The target is a type IV toxin-antitoxin system AbiEi family antitoxin from Adlercreutzia equolifaciens, possibly a single domain of it.

Target sequence: DQIPATRMVSGSSFVRVSTVGATMLDVAADPDLSGGLDNAATVIAELAWENNRFMDDVLTAAPAHSAAAVRRLGWILEHVAEIDGLDDLARASTKKGASPSYLSPNAPRGGSLNVRWNIFMNKEVDPDI

Starting antibody Fv, numbered sequentially along each of VH and VL: VH: QVQLVQSGAEVKKPGASVKVSCKASGYTFTDSTITWVRQAPGQGLEWMGWIRPYSGTTNYAQRLQGRVTMTTDTSTSTAYMELRSLRSDDTAVYYCARRVVPDDDDEEYHRYPWGQGTLVTVSS VL: DIQMTQSPSSLSASVGDRVTITCRASQSVNKNLNWYQQKPGKAPKLLISAASTLQSGVPSRFSGSGSGTDFTLTISSLQPDDFATYYCQQRFGLTHTFGQGTKLEIK

Co-folded model of the target and the binder:
Amino acid sequence: DQIPATRMVSGSSFVRVSTVGATMLDVAADPDLSGGLDNAATVIAELAWENNRFMDDVLTAAPAHSAAAVRRLGWILEHVAEIDGLDDLARASTKKGASPSYLSPNAPRGGSLNVRWNIFMNKEVDPDI
Amino acid sequence: QVQLVQSGAEVKKPGASVKVSCKASGYTFTDSTITWVRQAPGQGLEWMGWIRPYSGTTNYAQRLQGRVTMTTDTSTSTAYMELRSLRSDDTAVYYCARRVVPDDDDEEYHRYPWGQGTLVTVSS
Amino acid sequence: DIQMTQSPSSLSASVGDRVTITCRASQSVNKNLNWYQQKPGKAPKLLISAASTLQSGVPSRFSGSGSGTDFTLTISSLQPDDFATYYCQQRFGLTHTFGQGTKLEIK
């Protein structure tokens, strides 16, 4: 599968040039790289607002990322960055599998199911933006 | 039923302040941004800013920076907009509005509700 | 701030006419563009979100199109209830600016 993605490897790093969309997906996949979910949401929203072609990049990179990454990114874009026009991304995220993901990978399980993104809302997101 | 009910009309003199309230019901108040918009008589809509009720984070229109303060009281599900140092060209109907999140389960209530508007008249 | 320019600023038309109203953004807003209808003395009513998503209860004669900087609201066959002022609004980034409005009047 062809991926315009960034990969981080501890010690012996191998780095590819990534697009803004691949970066957003990587941040959503592992919020701890940004210092937690609130900081990850801030990074994603700012990238979206600063890069007017981000959605093309996201849609190109999404097939190579996990269901959880795509679903977290989509929810954050829609609810934190207040980006409209995400129906194609939401559809792509649900095609990745029937089992729901969790908004936070590290918080206790629980929360209501967000059907549009197929994700449990197990943590409140409160970024400074 | 999602509702936004605003405080009543106000008459103010130049230099005064006004604080308009917007009481929300029918949804979880902290889930959605509240936006304030005004409309001077015979004019178009002017975006004033928004507030995120959970965090208290705000963003204001550049031309209102320094004169406007938006706050919320989550215990009463009420948003407030205060405009200071009033001028005659601040005469307008002031609206609060809620962004509809596309993924709410109640599709009948996915509309983008607006308050009824509050007329503020600034006259010498 | 992203500037939104509507065209035309006013328009006279007859019942049954096809009407188009355009909105241009000073920079790309992707599909983050809403269309509102406002009648005198009333709050604006959302017609279309995300450039093309028709809101519940809005007649199918209304449609929206566009992405990036250029957007169009179309009324395919104008009805008496459609005489109003129409506004576009971008919601990209931190500011959510409106166009200046288009007043649609009966000829």

Every structure here is a computed model, and every verdict on binding is a prediction drawn from it rather than a measurement.

With the starting design as the reference, what does the swap VH P102Y do in CDR-H3?

The predicted effect is strongly negative, and the reference stays. VH Pro102 rests against the target's Glu78 and Arg116, but with tyrosine the antibody finds no reliable binding position. The loop may need proline's rigidity or compact shape.

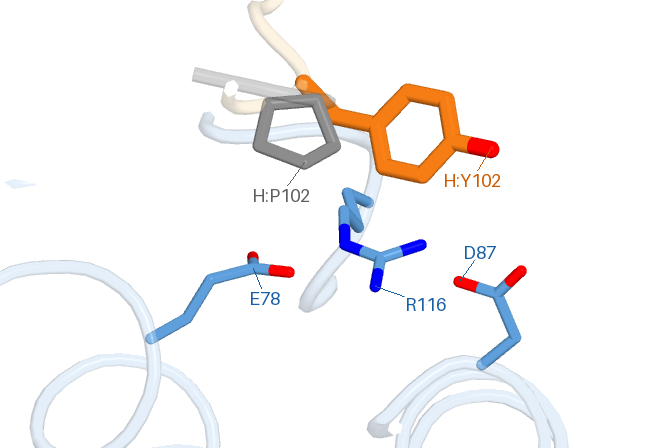
VH P102Y near target Glu78, Asp87 and Arg116, with the old side chain gray, the new one orange and target residues blue. These views use one predicted model apiece and draw its polar contacts as dashes; a bond that most other predictions lack is treated as absent in the text.

How does VH Y54L in CDR-H2 fare alongside VL N30W in CDR-L1?

The pair has a positive predicted effect and becomes the reference. VL Asn30 hydrogen-bonds to the target backbone at Asn52, whereas tryptophan lies against target Met55 and bonds to the backbone of Asp84 and Gly85. VH Tyr54 leans on target Asp126, which leucine only grazes. VH Arg52 also gains contact with target Trp49, and VL Gln27 bonds to target Asn52. Tryptophan's broad ring and hydrogen-bond donor plausibly suit this mixed surface, though neither swap is tested alone.

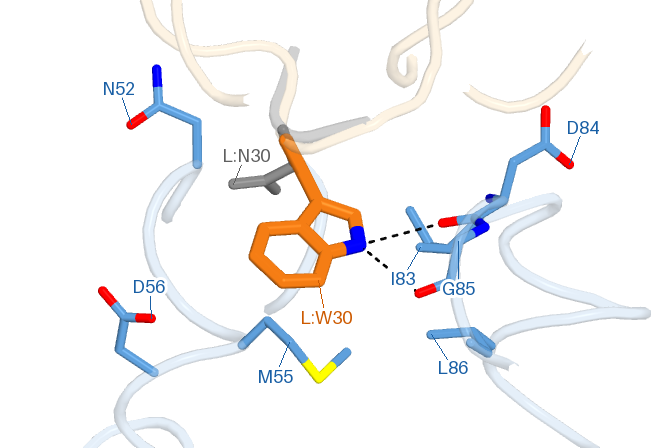
VL N30W among target Asn52, Met55, Asp84 and Gly85.

What follows from combining VH R52Q in CDR-H2 with VL N32F in CDR-L1?

A large negative effect is predicted, so both are dropped. In the reference, VH Arg52 touches target Trp49 and bonds to the backbone of Val80 and Ile129, while VL Asn32 bonds to the target backbone at Asp84. The variant yields no dependable complex. Glutamine is shorter and uncharged, and phenylalanine's side chain cannot hydrogen-bond, so either could be responsible.

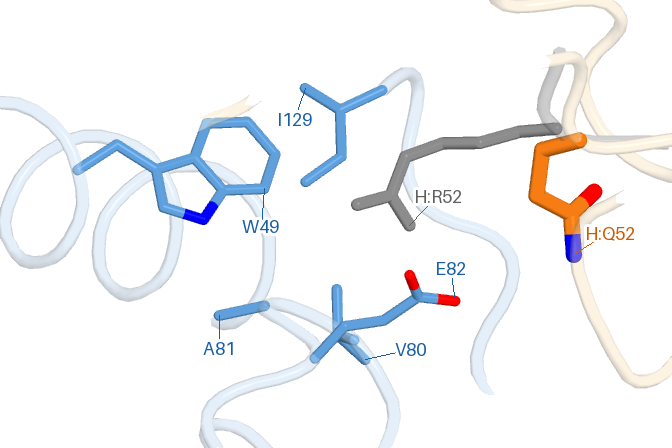
VH R52Q laid onto the reference pose, near target Trp49, Val80, Glu82 and Ile129.

Suppose a round pairs VH R99I in CDR-H3 with VL F92L in CDR-L3. What happens?

The prediction is negative, leaving the reference in place. VH Arg99 forms a salt bridge with target Asp84, lies along Glu82 and bonds to the backbone of Glu78 and Ile83. Isoleucine holds no lasting contact with this acidic stretch. VL Phe92 covers target Trp49, Asn52, Phe54 and Ile83, while leucine only brushes Trp49 and Ile83. Lost charge pairing and thinner packing may both contribute.

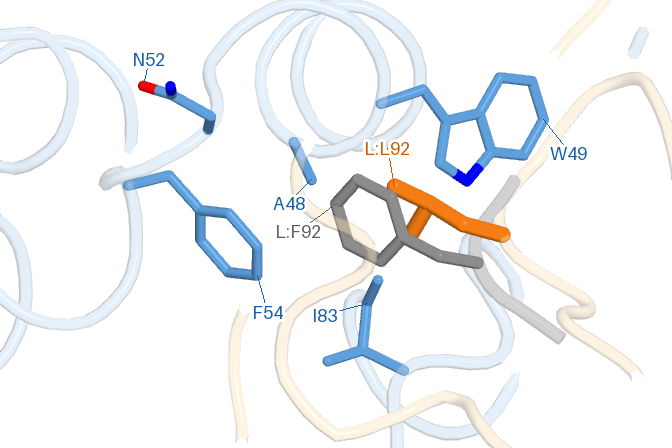
VL F92L facing target Trp49, Asn52, Phe54 and Ile83.

What about aromatic rings in place of arginines, with VH R52F and VH R99Y?

Here the predicted effect is sharply negative, and neither swap is kept. No convincing bound arrangement emerges. The arginines' positive charges and bonds to the target backbone are probably hard for rings to replace, but this round cannot divide the blame.

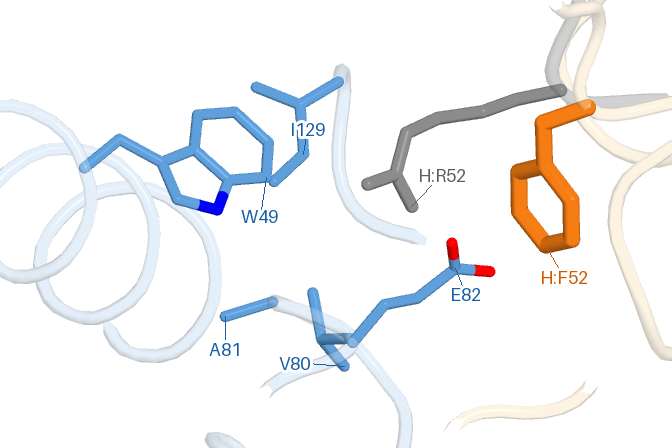
VH R52F from the paired swap, overlaid on the reference pose beside target Trp49, Val80, Glu82 and Ile129.

And VH R52F by itself?

It too is strongly negative in the prediction, and the reference holds. Losing VH Arg52 is enough to leave the docking uncertain. Phenylalanine might still stack on target Trp49, but it cannot bond to the backbone of Val80 or Ile129. A need for a long, charged donor would fit the glutamine variant as well.

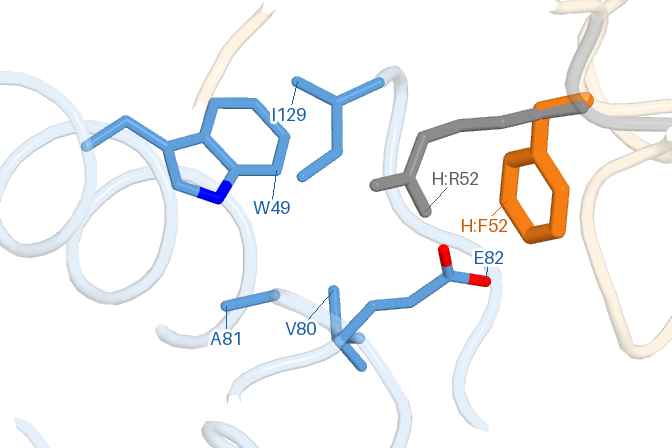
VH R52F alone, overlaid on the reference pose beside target Trp49, Val80, Glu82 and Ile129.

Where do VH T33S in CDR-H1 and VH T57S in CDR-H2 take the design?

Their joint predicted effect is positive, making this the new reference. Each swap removes a methyl group and keeps a hydroxyl. Like the threonines, VH Ser33 hydrogen-bonds to target Glu82 and VH Ser57 touches target Ile129. VH Arg52 now lies against target Glu82 but gives up its bond to the Ile129 backbone. These small differences do not clearly explain the gain.

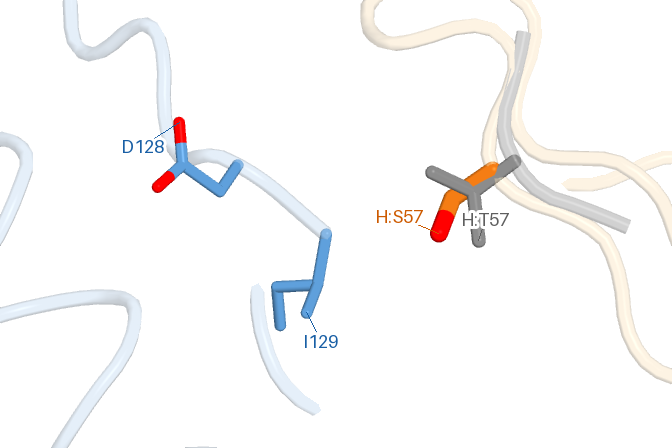
VH T57S next to target Asp128 and Ile129.

What comes of enlarging the CDR-L3 ring with VL F92W?

The swap is predicted to have a negative effect and is set aside. Tryptophan keeps phenylalanine's contacts with target Trp49, Asn52, Phe54 and Ile83, and adds a bond to the Trp49 backbone. However, VL Trp30 and VL Lys31 lose their hold on target Gly85, and VH Ser55 leaves target Ile129. Together with the leucine variant, this suggests that phenylalanine is about the size the site accommodates.

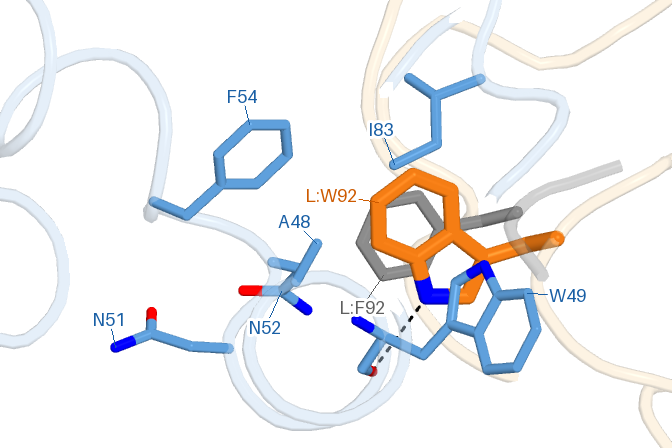
VL F92W against target Trp49, Asn52, Phe54 and Ile83.

How does the model respond to VH S33N in CDR-H1 with VH D104Q in CDR-H3?

It predicts a negative effect, and the reference is unchanged. VH Asn33 only skims target Glu82, losing serine's hydrogen bonds, and VH Arg52 loses contact with target Trp49, Val80 and Glu82. VH residue 104 stays marginal, near target Arg116, before and after. A poorer fit around Glu82 is the likelier cause, although the swaps are not separated.

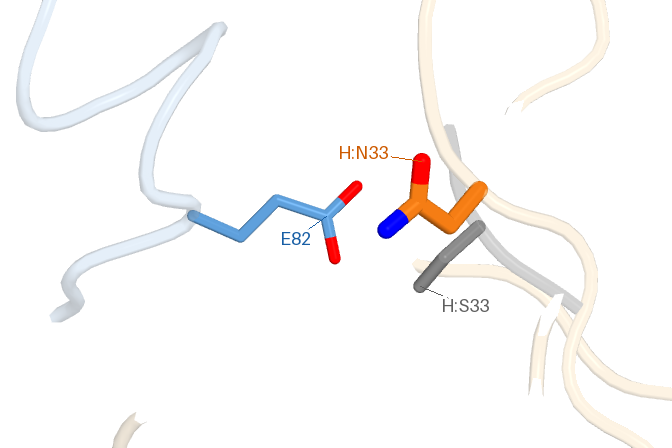
VH S33N beside target Glu82.

What does a positive charge in CDR-H1, from VH S32K, do near the target's Glu82?

The effect comes out negative in the prediction, so serine stays. Lysine makes no salt bridge and, like serine, hardly reaches Glu82. Farther off, VL Ser28 loses its bond to target Asn52, and VL Trp30 and VL Lys31 let go of target Gly85. The local contacts do not explain those losses.

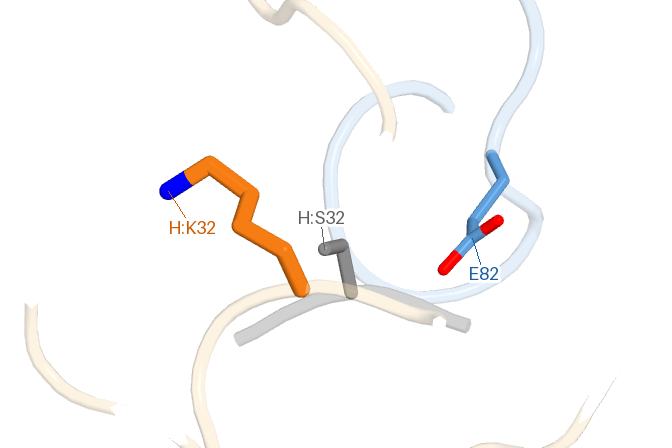
VH S32K near target Glu82.

Take VH V101Q in CDR-H3 together with VL A50R in CDR-L2. What is the result?

The predicted effect is heavily negative, and both are discarded. VL Ala50 sits lightly by target Asp84 and Gly85, whereas arginine forms a salt bridge with target Asp87. VH Gln101, like valine, only grazes target His79. The antibody shifts position, and CDR-L1 loses contacts with target Asn52 and Gly85. The new charge pair apparently cannot make up for that rearrangement.

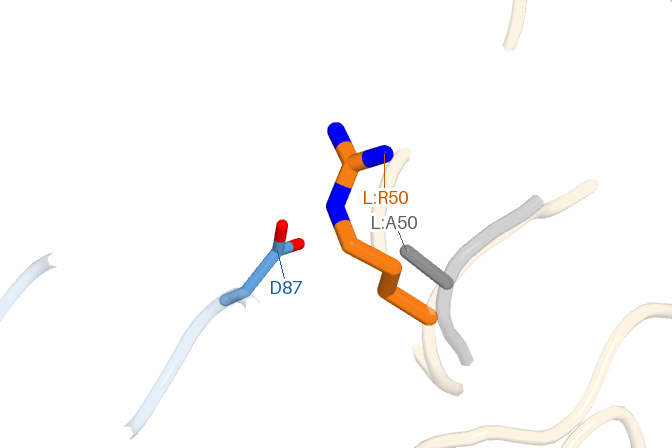
VL A50R and target Asp87, with the old binder laid onto the new pose.

How do VH L54N and VL N32Y compare with the reference?

Their predicted effect is negative, so neither carries forward. VH Asn54 loses leucine's faint contact with target Val125 to Pro127. VL Tyr32 lies against target Phe54 and Ile83 but lacks asparagine's bond to the Asp84 backbone. The antibody moves, and VH Arg52 parts from target Trp49 and Glu82. As with phenylalanine, a ring may be too bulky at VL 32, though both were tried only with another swap.

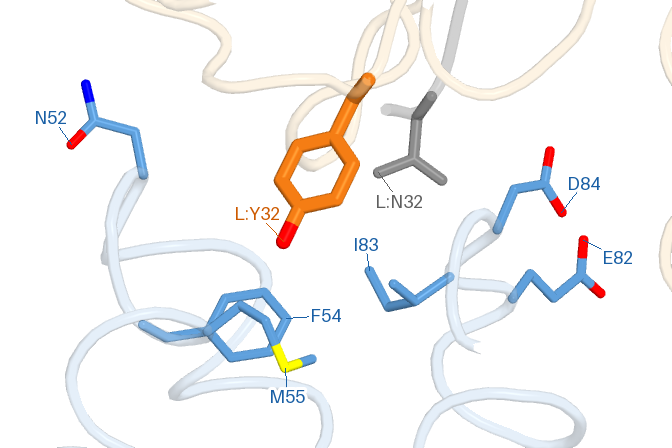
VL N32Y among target Phe54, Glu82, Ile83 and Asp84.

What happens when CDR-L3 receives VL L94F?

A positive effect is predicted, and the variant takes over as the reference. VL Leu94 touches target Trp49, while phenylalanine keeps that contact and extends to target Glu50. VH Trp50 now meets target Trp49 too. The flat ring probably helps enclose the target's tryptophan in an aromatic cluster.

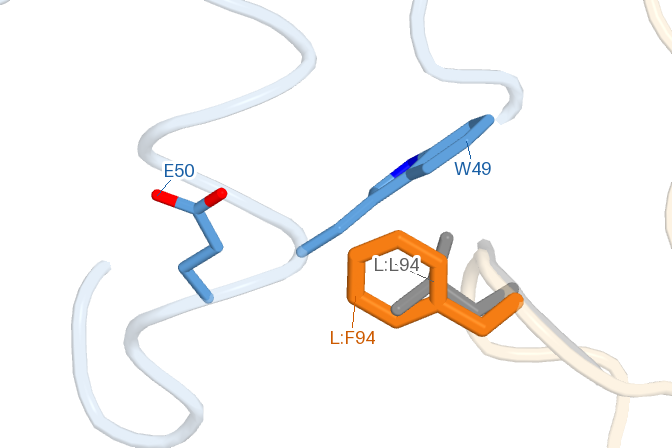
VL L94F against target Trp49 and Glu50.

What is the outcome of VH R99K combined with VL G93V in CDR-L3?

The prediction is strongly negative, and the reference stands. No trustworthy complex forms in the model. Lysine keeps the charge but lacks the branched tip with which VH Arg99 engages target Glu78, Ile83 and Asp84. Valine adds bulk where VL Gly93 just brushes target Trp49. Either swap could account for the loss.

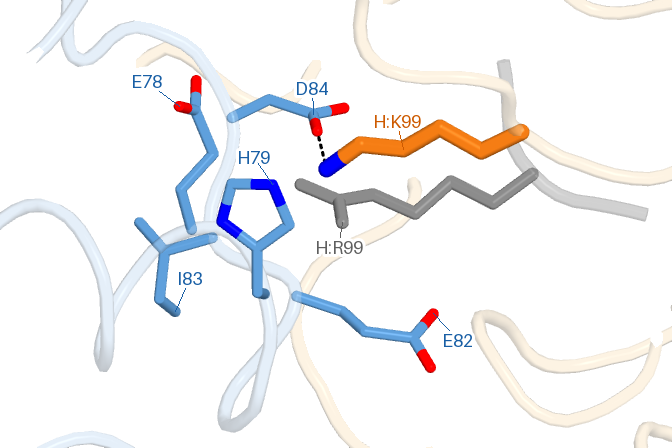
VH R99K near target Glu78, Glu82, Ile83 and Asp84.

And what does VL G93I do on its own?

Its predicted effect is large and negative, so glycine remains. Isoleucine makes fuller contact with target Trp49 and reaches Asn52, and salt bridges appear elsewhere. Yet VH Trp50 leaves target Trp49, VH Arg52 stops packing against target Ile129, and VL Trp30 loses its bond to the target's Asp84 backbone. The loop may need glycine's small size or flexibility, which would also fit the valine variant.

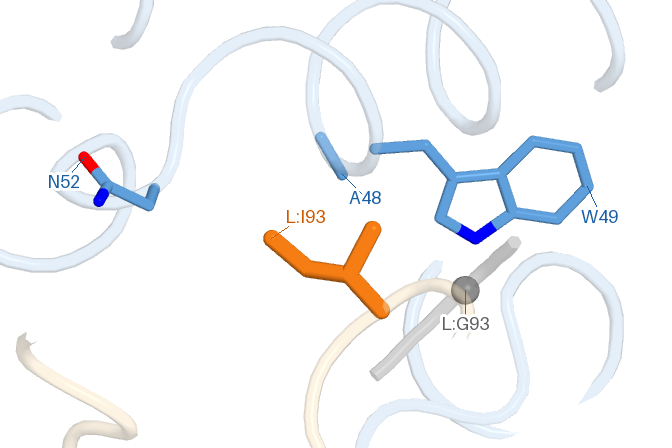
VL G93I beside target Ala48, Trp49 and Asn52.

The best design overall carries VH T33S, Y54L and T57S with VL N30W and L94F. Its modelled interface is confident, and it is predicted to bind far better than the starting design.

Final sequence: VH: QVQLVQSGAEVKKPGASVKVSCKASGYTFTDSSITWVRQAPGQGLEWMGWIRPLSGSTNYAQRLQGRVTMTTDTSTSTAYMELRSLRSDDTAVYYCARRVVPDDDDEEYHRYPWGQGTLVTVSS VL: DIQMTQSPSSLSASVGDRVTITCRASQSVWKNLNWYQQKPGKAPKLLISAASTLQSGVPSRFSGSGSGTDFTLTISSLQPDDFATYYCQQRFGFTHTFGQGTKLEIK

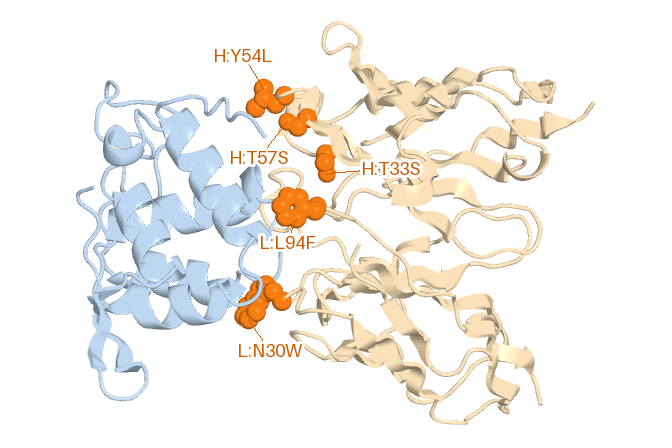
The final complex, with the target pale blue, the binder pale orange and side chains that differ from the start as orange spheres.

The predictions favor a binder that meets the target's acidic stretch from Glu78 to Asp84 with arginines and small hydrogen-bonding groups. VH Arg52 and VL Arg91 pair with target Glu82, VH Arg99 pairs with target Asp84, and both VH arginines also grip the backbone. Serine at VH 33 and asparagine at VL 32 complete that network, while VH Ser55 and Ser57 hold target Asp128 and Ile129.

Around the target's Trp49, Phe54 and Met55, the models prefer well-fitted rings: phenylalanine at VL 92 and 94, and tryptophan at VL 30 and VH 50. They disfavor replacing VH Arg52, Arg99 or Pro102, putting lysine at VH 32, resizing VL Phe92, and adding bulk at VL Gly93. A new contact is of little predicted value when it comes at the expense of those already holding the interface together.